# Side chains at the interface of a minibinder and an NRDE family protein

The target is an NRDE family protein from Oceanospirillales, or possibly one domain of it. Its binding site combines aromatic side chains on strands, a hydrophobic stretch of helix, and loops rich in polar and charged residues.

Target sequence: MCLILFAYNYHPDYRLILTANRDEFYARPTRPMQYWPEQSSLVAGKDLEQGGTWLGLTNQGRFSALTNHRDGRQPKQGDRTRGNLPLDFLLSEQSCETFINSLSPDRFDGFNQLIDDGEQLCYLSNRSHALQPVPAGIHGLSNAVFDTPWPKLEARKTALKDCIDSGELSSDKLIQLMANTDTFPDSRLPDTGITLDFERMLSASFIRSENYGTRATTALLIKHNGEAEIVEQNYELGGATERNSIRLQFKEVISQE

Starting minibinder, 63 residues: MSRPRRRFERAKQRLLDDPTPENLEEAMDLFMSFERKQNAGLDPDVTDDLLRDIRRHLNRYFF

Modelled complex:
Amino acid sequence: MCLILFAYNYHPDYRLILTANRDEFYARPTRPMQYWPEQSSLVAGKDLEQGGTWLGLTNQGRFSALTNHRDGRQPKQGDRTRGNLPLDFLLSEQSCETFINSLSPDRFDGFNQLIDDGEQLCYLSNRSHALQPVPAGIHGLSNAVFDTPWPKLEARKTALKDCIDSGELSSDKLIQLMANTDTFPDSRLPDTGITLDFERMLSASFIRSENYGTRATTALLIKHNGEAEIVEQNYELGGATERNSIRLQFKEVISQE
Amino acid sequence: MSRPRRRFERAKQRLLDDPTPENLEEAMDLFMSFERKQNAGLDPDVTDDLLRDIRRHLNRYFF
Repeated sequence: MCLILFAYNYHPDYRLILTANRDEFYARPTRPMQYWPEQSSLVAGKDLEQGGTWLGLTNQGRFSALTNHRDGRQPKQGDRTRGNLPLDFLLSEQSCETFINSLSPDRFDGFNQLIDDGEQLCYLSNRSHALQPVPAGIHGLSNAVFDTPWPKLEARKTALKDCIDSGELSSDKLIQLMANTDTFPDSRLPDTGITLDFERMLSASFIRSENYGTRATTALLIKHNGEAEIVEQNYELGGATERNSIRLQFKEVISQE
Repeated sequence: MSRPRRRFERAKQRLLDDPTPENLEEAMDLFMSFERKQNAGLDPDVTDDLLRDIRRHLNRYFF
């Protein structure tokens, strides 16, 4: 995952409004978003190369998404794939706090993760803070740390705010706003330890190049009443491919007396 | 070990020893060249396993 824009407890009807782009090598084998046959409550895309995911949702209202932290100068010492992080959280019943306390963050290369256990949305990173609650409002996450004001992140946060405030919110509008191919002047580019040509290419919200580009855009709408919609638009070098849409209603917790 | 695999292993070692933008660009250029050759059917020693190993290595630095 390379770019996530979201509004948390911002709109009176929605707990979470989220849109995200996954950028990856086109040749990396991927299963589009669906219910997993082996895990019937899990909705996610699957990385068929390493078996994990980058964004998923369960019937129980658990959510997680992951971005890599990009620093080309950092030693790479992780011995576990970061794609296991969303999967491990989604398949557990752990609270956000219990998940963090059970994690060995040094086993992974640099990452950012959003986790929602149904009670709260939290952010964690092995390059910033151990764990923090996400405050209400409009936020972004790319390949630095939380809300780092990269030009594409600031531009897409403004676009998301305008989409919500206009009353024109839909999953289709959320996907459309992530299709922006604008790059930014060299003076505004981050320095992440890669060449300037790569910094220019990666500065776009939607990336298209010969070997690497935006492979999926995911829109997620979670209402306070437990209704949810998740839509994934897939892309290849030749353009848009399949779009998958799933509606969920989170289960009611049955109290015992 | 095949010649494409030897070229990758050398580029990988240079990047591990000295993680500069230039050494990362070299490894990425090698991947792009090998992927073009495989897609064109021009080098049977550029295997799916080799390209996968290069992508995994690059993903640690680039993405």

The structures and binding effects described here all come from prediction, not from measurement. Each trial alters the current lead, the best design so far, and is compared with it.

## Around target Phe25 and Tyr212

Trial 1 makes the substitutions F31I/R55Y. Binder Phe31, on helix 2, and Arg55, on helix 3, both rest against target Phe25, and Arg55 also touches target Ala27 and forms a salt bridge with Glu49. With this pair, the binder may well bind far less avidly, according to the prediction. It has no reliable placement on the target, and neither substitution can be blamed alone.

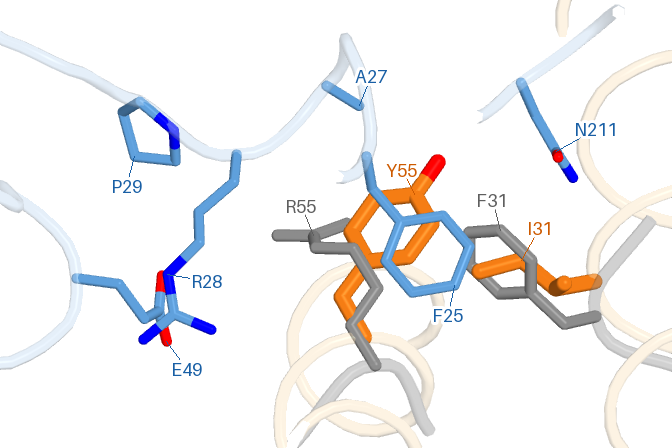
F31I/R55Y near target Phe25, Ala27 and Glu49, with old side chains gray, new ones orange and target residues blue. The close-ups each come from a single predicted structure, whose polar contacts are dashed; the text follows the consensus of the predictions, so the two can differ.

Trial 2 is F63Y. The binder's terminal Phe63 lies against target Phe25 and Tyr212, and its backbone hydrogen-bonds to Asn68. In this variant, the predicted interaction is greatly weakened. Tyr63 keeps the Asn68 and Tyr212 contacts but meets target Glu24 in place of Phe25, suggesting that the added hydroxyl disturbs how the ring sits.

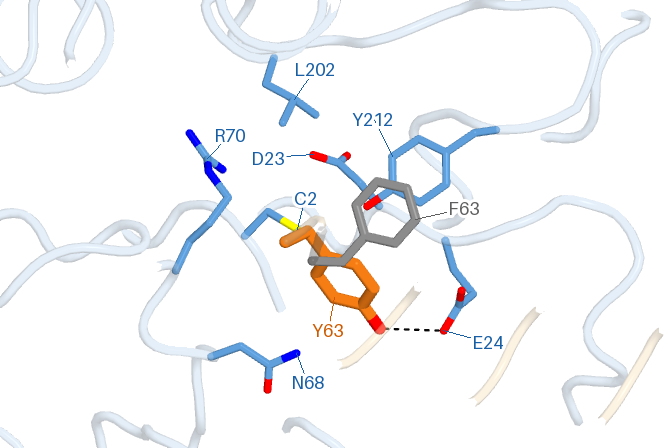
F63Y among target Glu24, Asn68 and Tyr212.

## Target Glu49 and the Phe198 patch

Trial 3, R56H, replaces a binder arginine that forms a salt bridge with target Glu49. The variant looks like neither a better nor a worse predicted binder, so it is not kept. His56 hydrogen-bonds to target Gln50 instead; the original bridge may matter little.

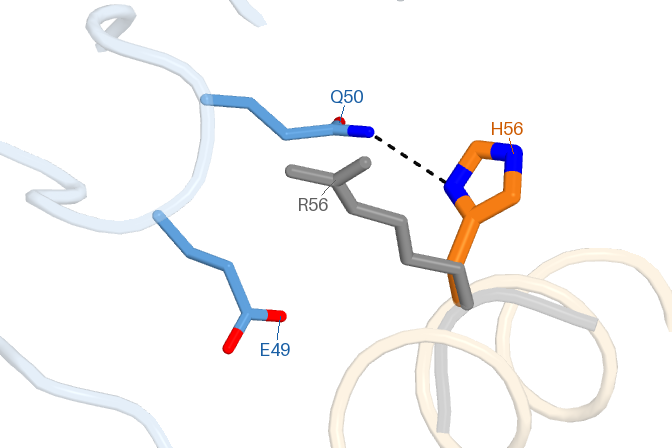
R56H beside target Glu49 and Gln50.

Trial 4 is E25Q/F62M. Binder Glu25 touches target Thr195 and lies near the negative Asp197, while binder Phe62 contacts target Ile194, Phe198 and Leu202. According to the prediction, the pair makes the binder better at holding the target, and this variant becomes the current lead. Gln25 hydrogen-bonds to Thr195 and reaches Phe198, Met62 keeps the Phe198 contact, and binder Phe63 picks up Leu202. Relief of charge repulsion and rearranged hydrophobic packing are both plausible causes, which this trial cannot separate.

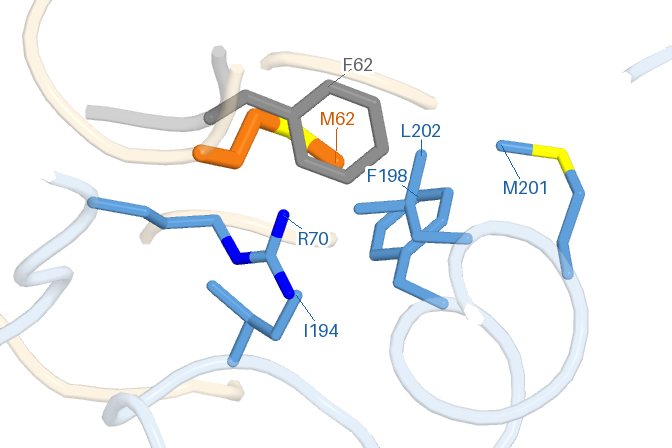
F62M near target Ile194, Phe198 and Leu202.

## Binder helix 3 and its tail

Trial 5 is R55E/N59I. Binder Arg55 pairs with target Glu49, binder Asn59 hydrogen-bonds to target Glu24, and both touch Phe25. The computed verdict is much weaker binding than the current lead, with no dependable bound structure. An acid facing Glu49 could be repelled, and isoleucine's side chain cannot hydrogen-bond, so either may contribute.

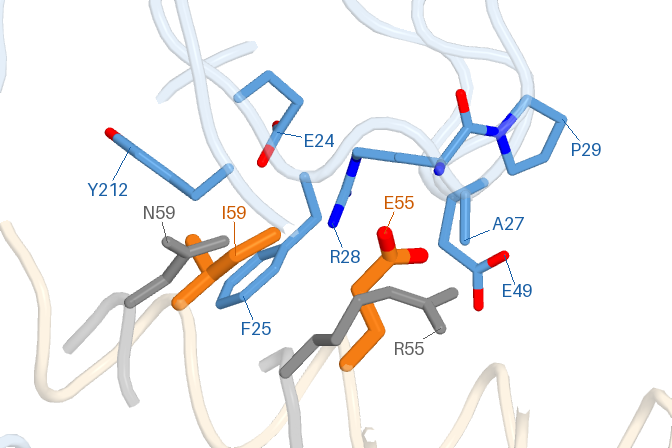
R55E/N59I near target Glu24, Phe25 and Glu49.

Trial 6, L58V/M62D, changes binder Leu58, which leans on target Phe25, and Met62, which leans on target Phe198. With these substitutions, the binder is expected to bind far less avidly. Its position is too uncertain to assign contacts. Valine's shorter reach and the cost of putting a charge beside a hydrophobic surface are both possible reasons.

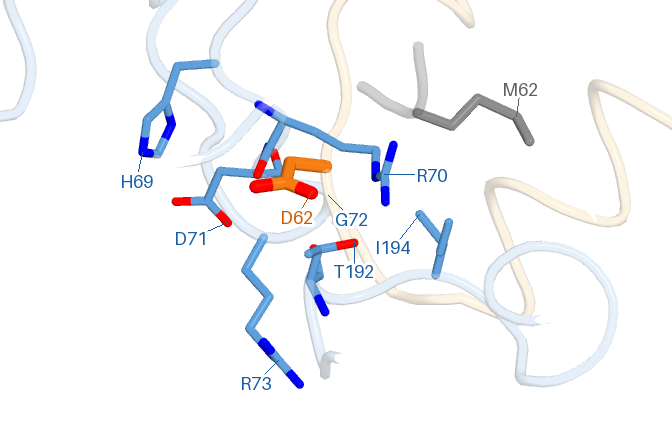
M62D, overlaid on the current lead's bound position, near target Arg70, Gly72 and Ile194.

Trial 7, N59H, alters only the binder asparagine that contacts target Glu24 and Phe25. In this variant, the modelled interaction is about as strong as before, and the current lead stays. His59 reproduces both the hydrogen bond and the packing, probably because its ring also offers a donor.

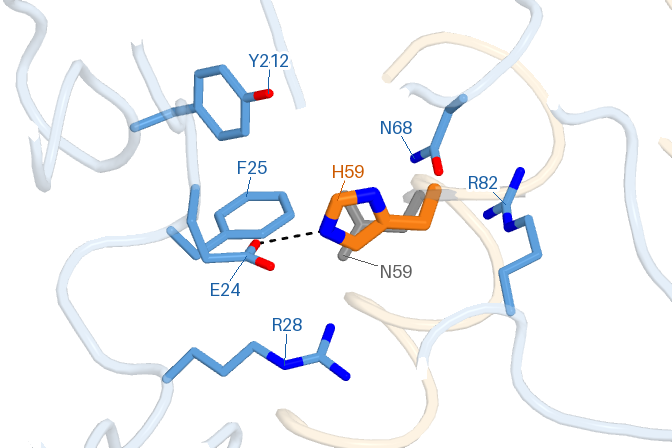
N59H beside target Glu24 and Phe25.

Trial 8 is R52L, at a binder arginine lying against target Glu49. The variant looks like a worse predicted binder than the current lead. Leu52 still touches Glu49, but binder Arg56 loses contact with target Gln50. Positive charge at position 52 may help near this acid even without a salt bridge.

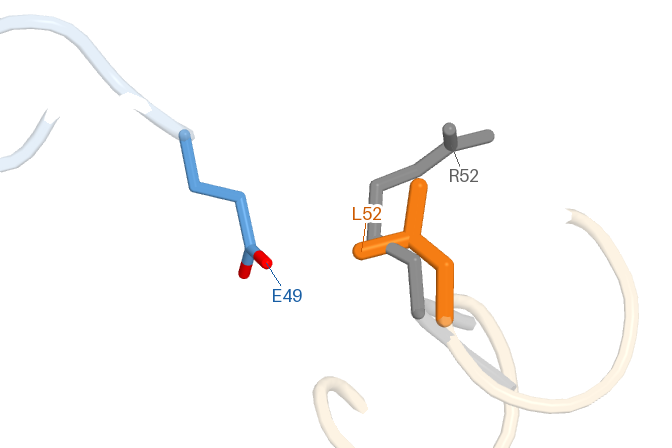
R52L beside target Glu49.

Trial 9, F63L, replaces the binder ring that now contacts target Phe25, Leu202 and Tyr212. The prediction makes this binder far worse at holding the target. Leu63 has a backbone hydrogen bond to target Asn68 but retains only Tyr212 as a packing partner. Target Phe198 also trades binder Gln25 for Leu24. Hydrophobicity alone seems insufficient here without the ring's size and shape.

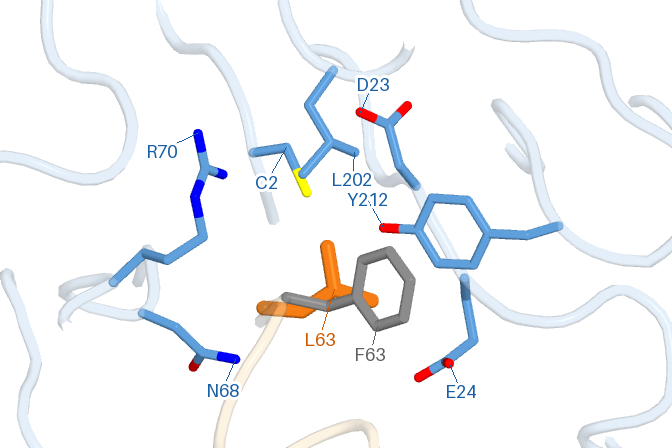
F63L among target Asn68, Leu202 and Tyr212.

Trial 10 applies F63Y to the current lead, starting from those same ring contacts. Predicted binding is greatly weakened. Tyr63 hydrogen-bonds to target Glu24 and Tyr212 and touches Cys2, Asp23 and Asn68, but leaves Phe25 and Leu202. New hydrogen bonds apparently do not repay the lost hydrophobic packing.

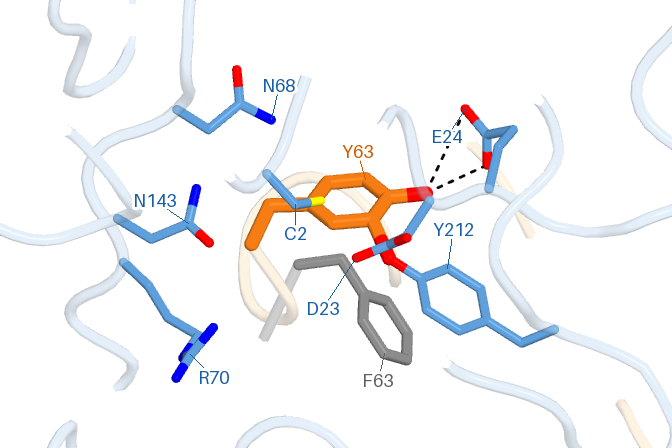
F63Y among target Cys2, Asp23, Glu24, Asn68 and Tyr212.

Trial 11 is R55P/M62E. Binder Arg55 engages target Phe25 and Glu49, and binder Met62 touches target Phe198. With this pair, the binder may well bind far less avidly, and the prediction settles on no trustworthy arrangement. Proline tends to disrupt helices and glutamate is a poor match for a hydrophobic patch, so either could be responsible.

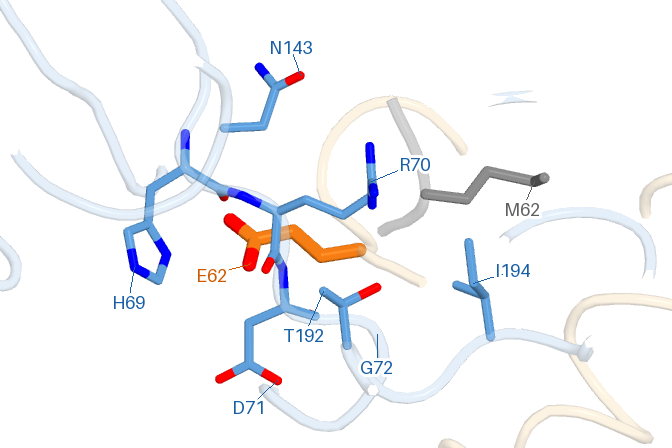
M62E, overlaid on the current lead's bound position, near target Arg70, Asp71 and Ile194.

## Binder helix 2 and its neighbours

Trial 12, L24K/R55L, changes binder Leu24, which touches target Ile194, along with the arginine that meets Phe25 and Glu49. In this variant, the computed interaction is much weaker, and no contacts can be read with confidence. Lysine brings charge to a nonpolar contact and leucine cannot form the salt bridge, though their separate costs are unknown.

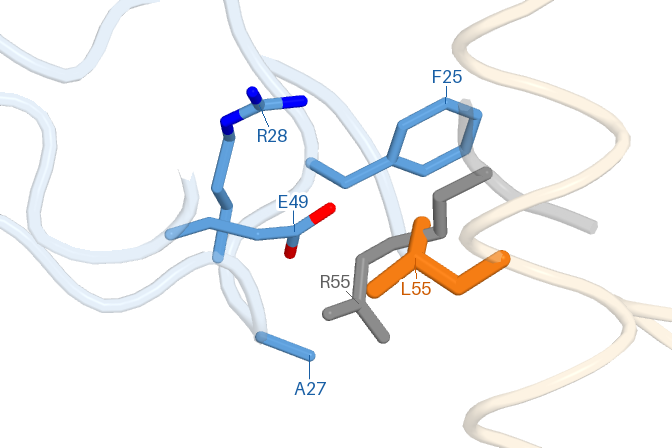
R55L near target Phe25, Ala27 and Glu49.

Trial 13 is F31Y, at a binder ring now resting on target Phe25 and Asn211. The variant looks like a better predicted binder and becomes the current lead. Tyr31 keeps the same partners, while binder Asn59 loses its contact with Phe25. These contacts do not explain the gain.

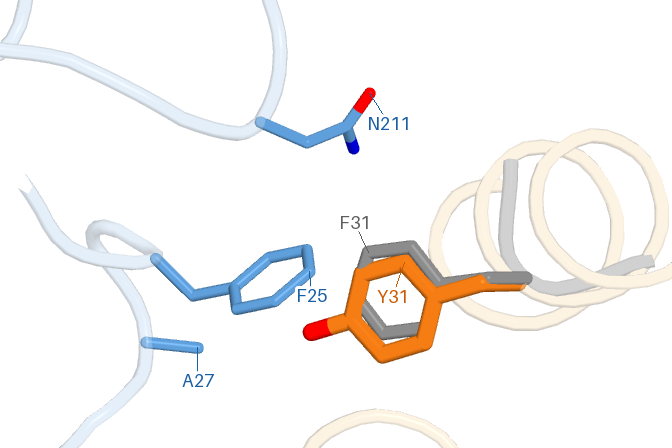
F31Y near target Phe25, Ala27 and Asn211.

## Binder helix 1

Trial 14, L15Y, changes a binder leucine with no consistent target contact. According to the prediction, it makes the binder better at holding the target, and it is carried forward. Tyr15 lies against target Gly72 and Pro75 and hydrogen-bonds to the Gly72 backbone. Binder Pro19, Pro21 and Gln25 gain packing with target Pro75, Gly193 and Thr195, respectively, while binder Leu24 leaves Ile194 and binder Tyr61 loses its packing and backbone hydrogen bond with Gly72. The longer, polar-tipped side chain probably helps by reaching a loop that leucine does not.

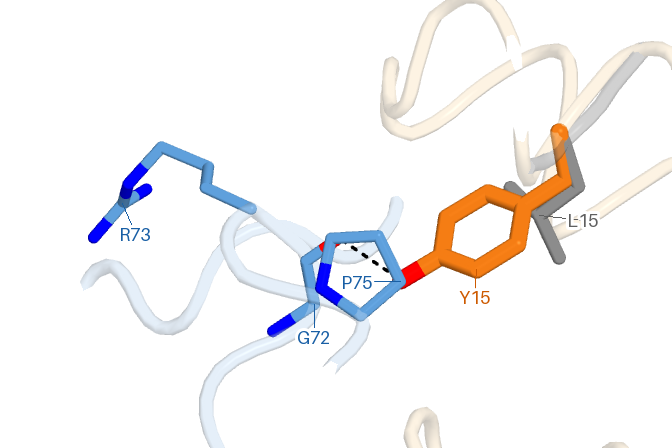
L15Y beside target Gly72, Arg73 and Pro75.

## Polar contacts at target Glu49 and Thr195

Trial 15 is S33E/R56D. Binder Ser33 has no regular partner on the target, and Arg56 pairs with target Glu49. Predicted binding is essentially unchanged, and the current lead stays. Glu33 finds no lasting contact, and Asp56 only grazes target Gln50. Together with R56H, this suggests that the salt bridge from position 56 is dispensable.

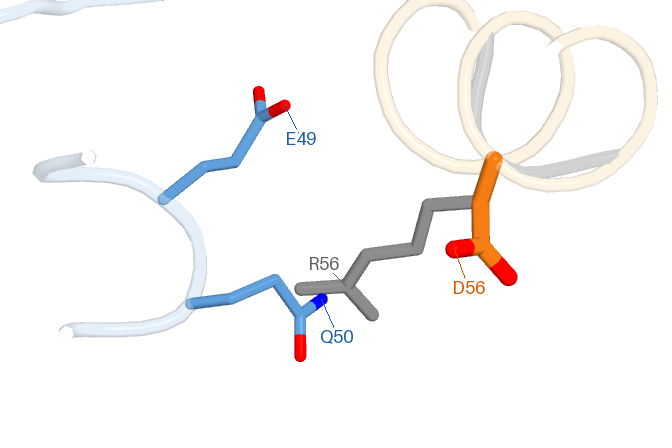
R56D beside target Glu49 and Gln50.

Trial 16, Q25V, replaces the binder glutamine that hydrogen-bonds to target Thr195 and lies against it and Phe198. With valine, the binder is expected to bind much as before, so Gln25 remains. Val25 keeps the packing without the hydrogen bond, implying that an uncharged side chain covering this surface may be enough.

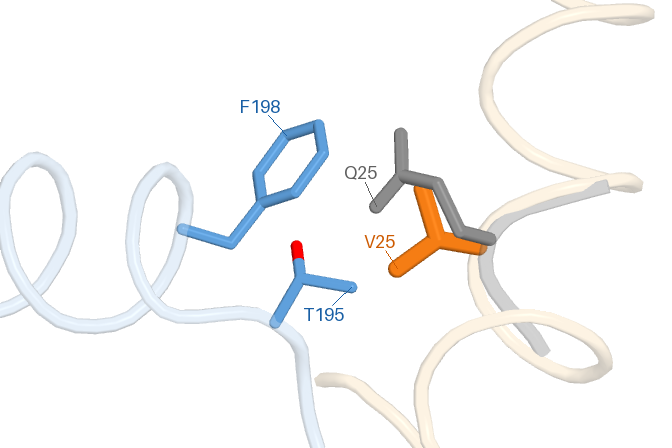
Q25V beside target Thr195 and Phe198.

## The interface as a whole

The best design carries L15Y/E25Q/F31Y/F62M and is predicted to bind far better than the start, with a confidently modelled interface.

Final sequence: MSRPRRRFERAKQRYLDDPTPENLQEAMDLYMSFERKQNAGLDPDVTDDLLRDIRRHLNRYMF

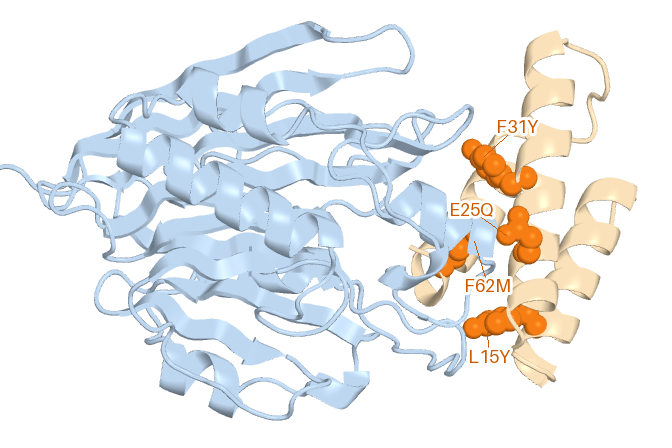
The final complex, with the target pale blue, the binder pale orange and the L15Y/E25Q/F31Y/F62M side chains as orange spheres.

The predictions favor a binder that covers target Phe25, here with Met28, Tyr31, Arg55, Leu58, Asn59 and Phe63, and target Phe198, with Gln25, Met28, Met62 and Phe63. They prefer phenylalanine at binder position 63 and tyrosine at 31 and at 15, where it reaches the target's Gly72 loop. Uncharged glutamine or valine suits position 25, and a hydrogen-bond donor, asparagine or histidine, suits 59. Near target Glu49, they favor arginine over leucine at binder position 52, while 56 tolerates change.

The clearest substitutions to avoid are tyrosine and leucine at 63. The predictions also caution against replacing Arg55 or placing an acid at 62, although those changes appear only alongside other substitutions.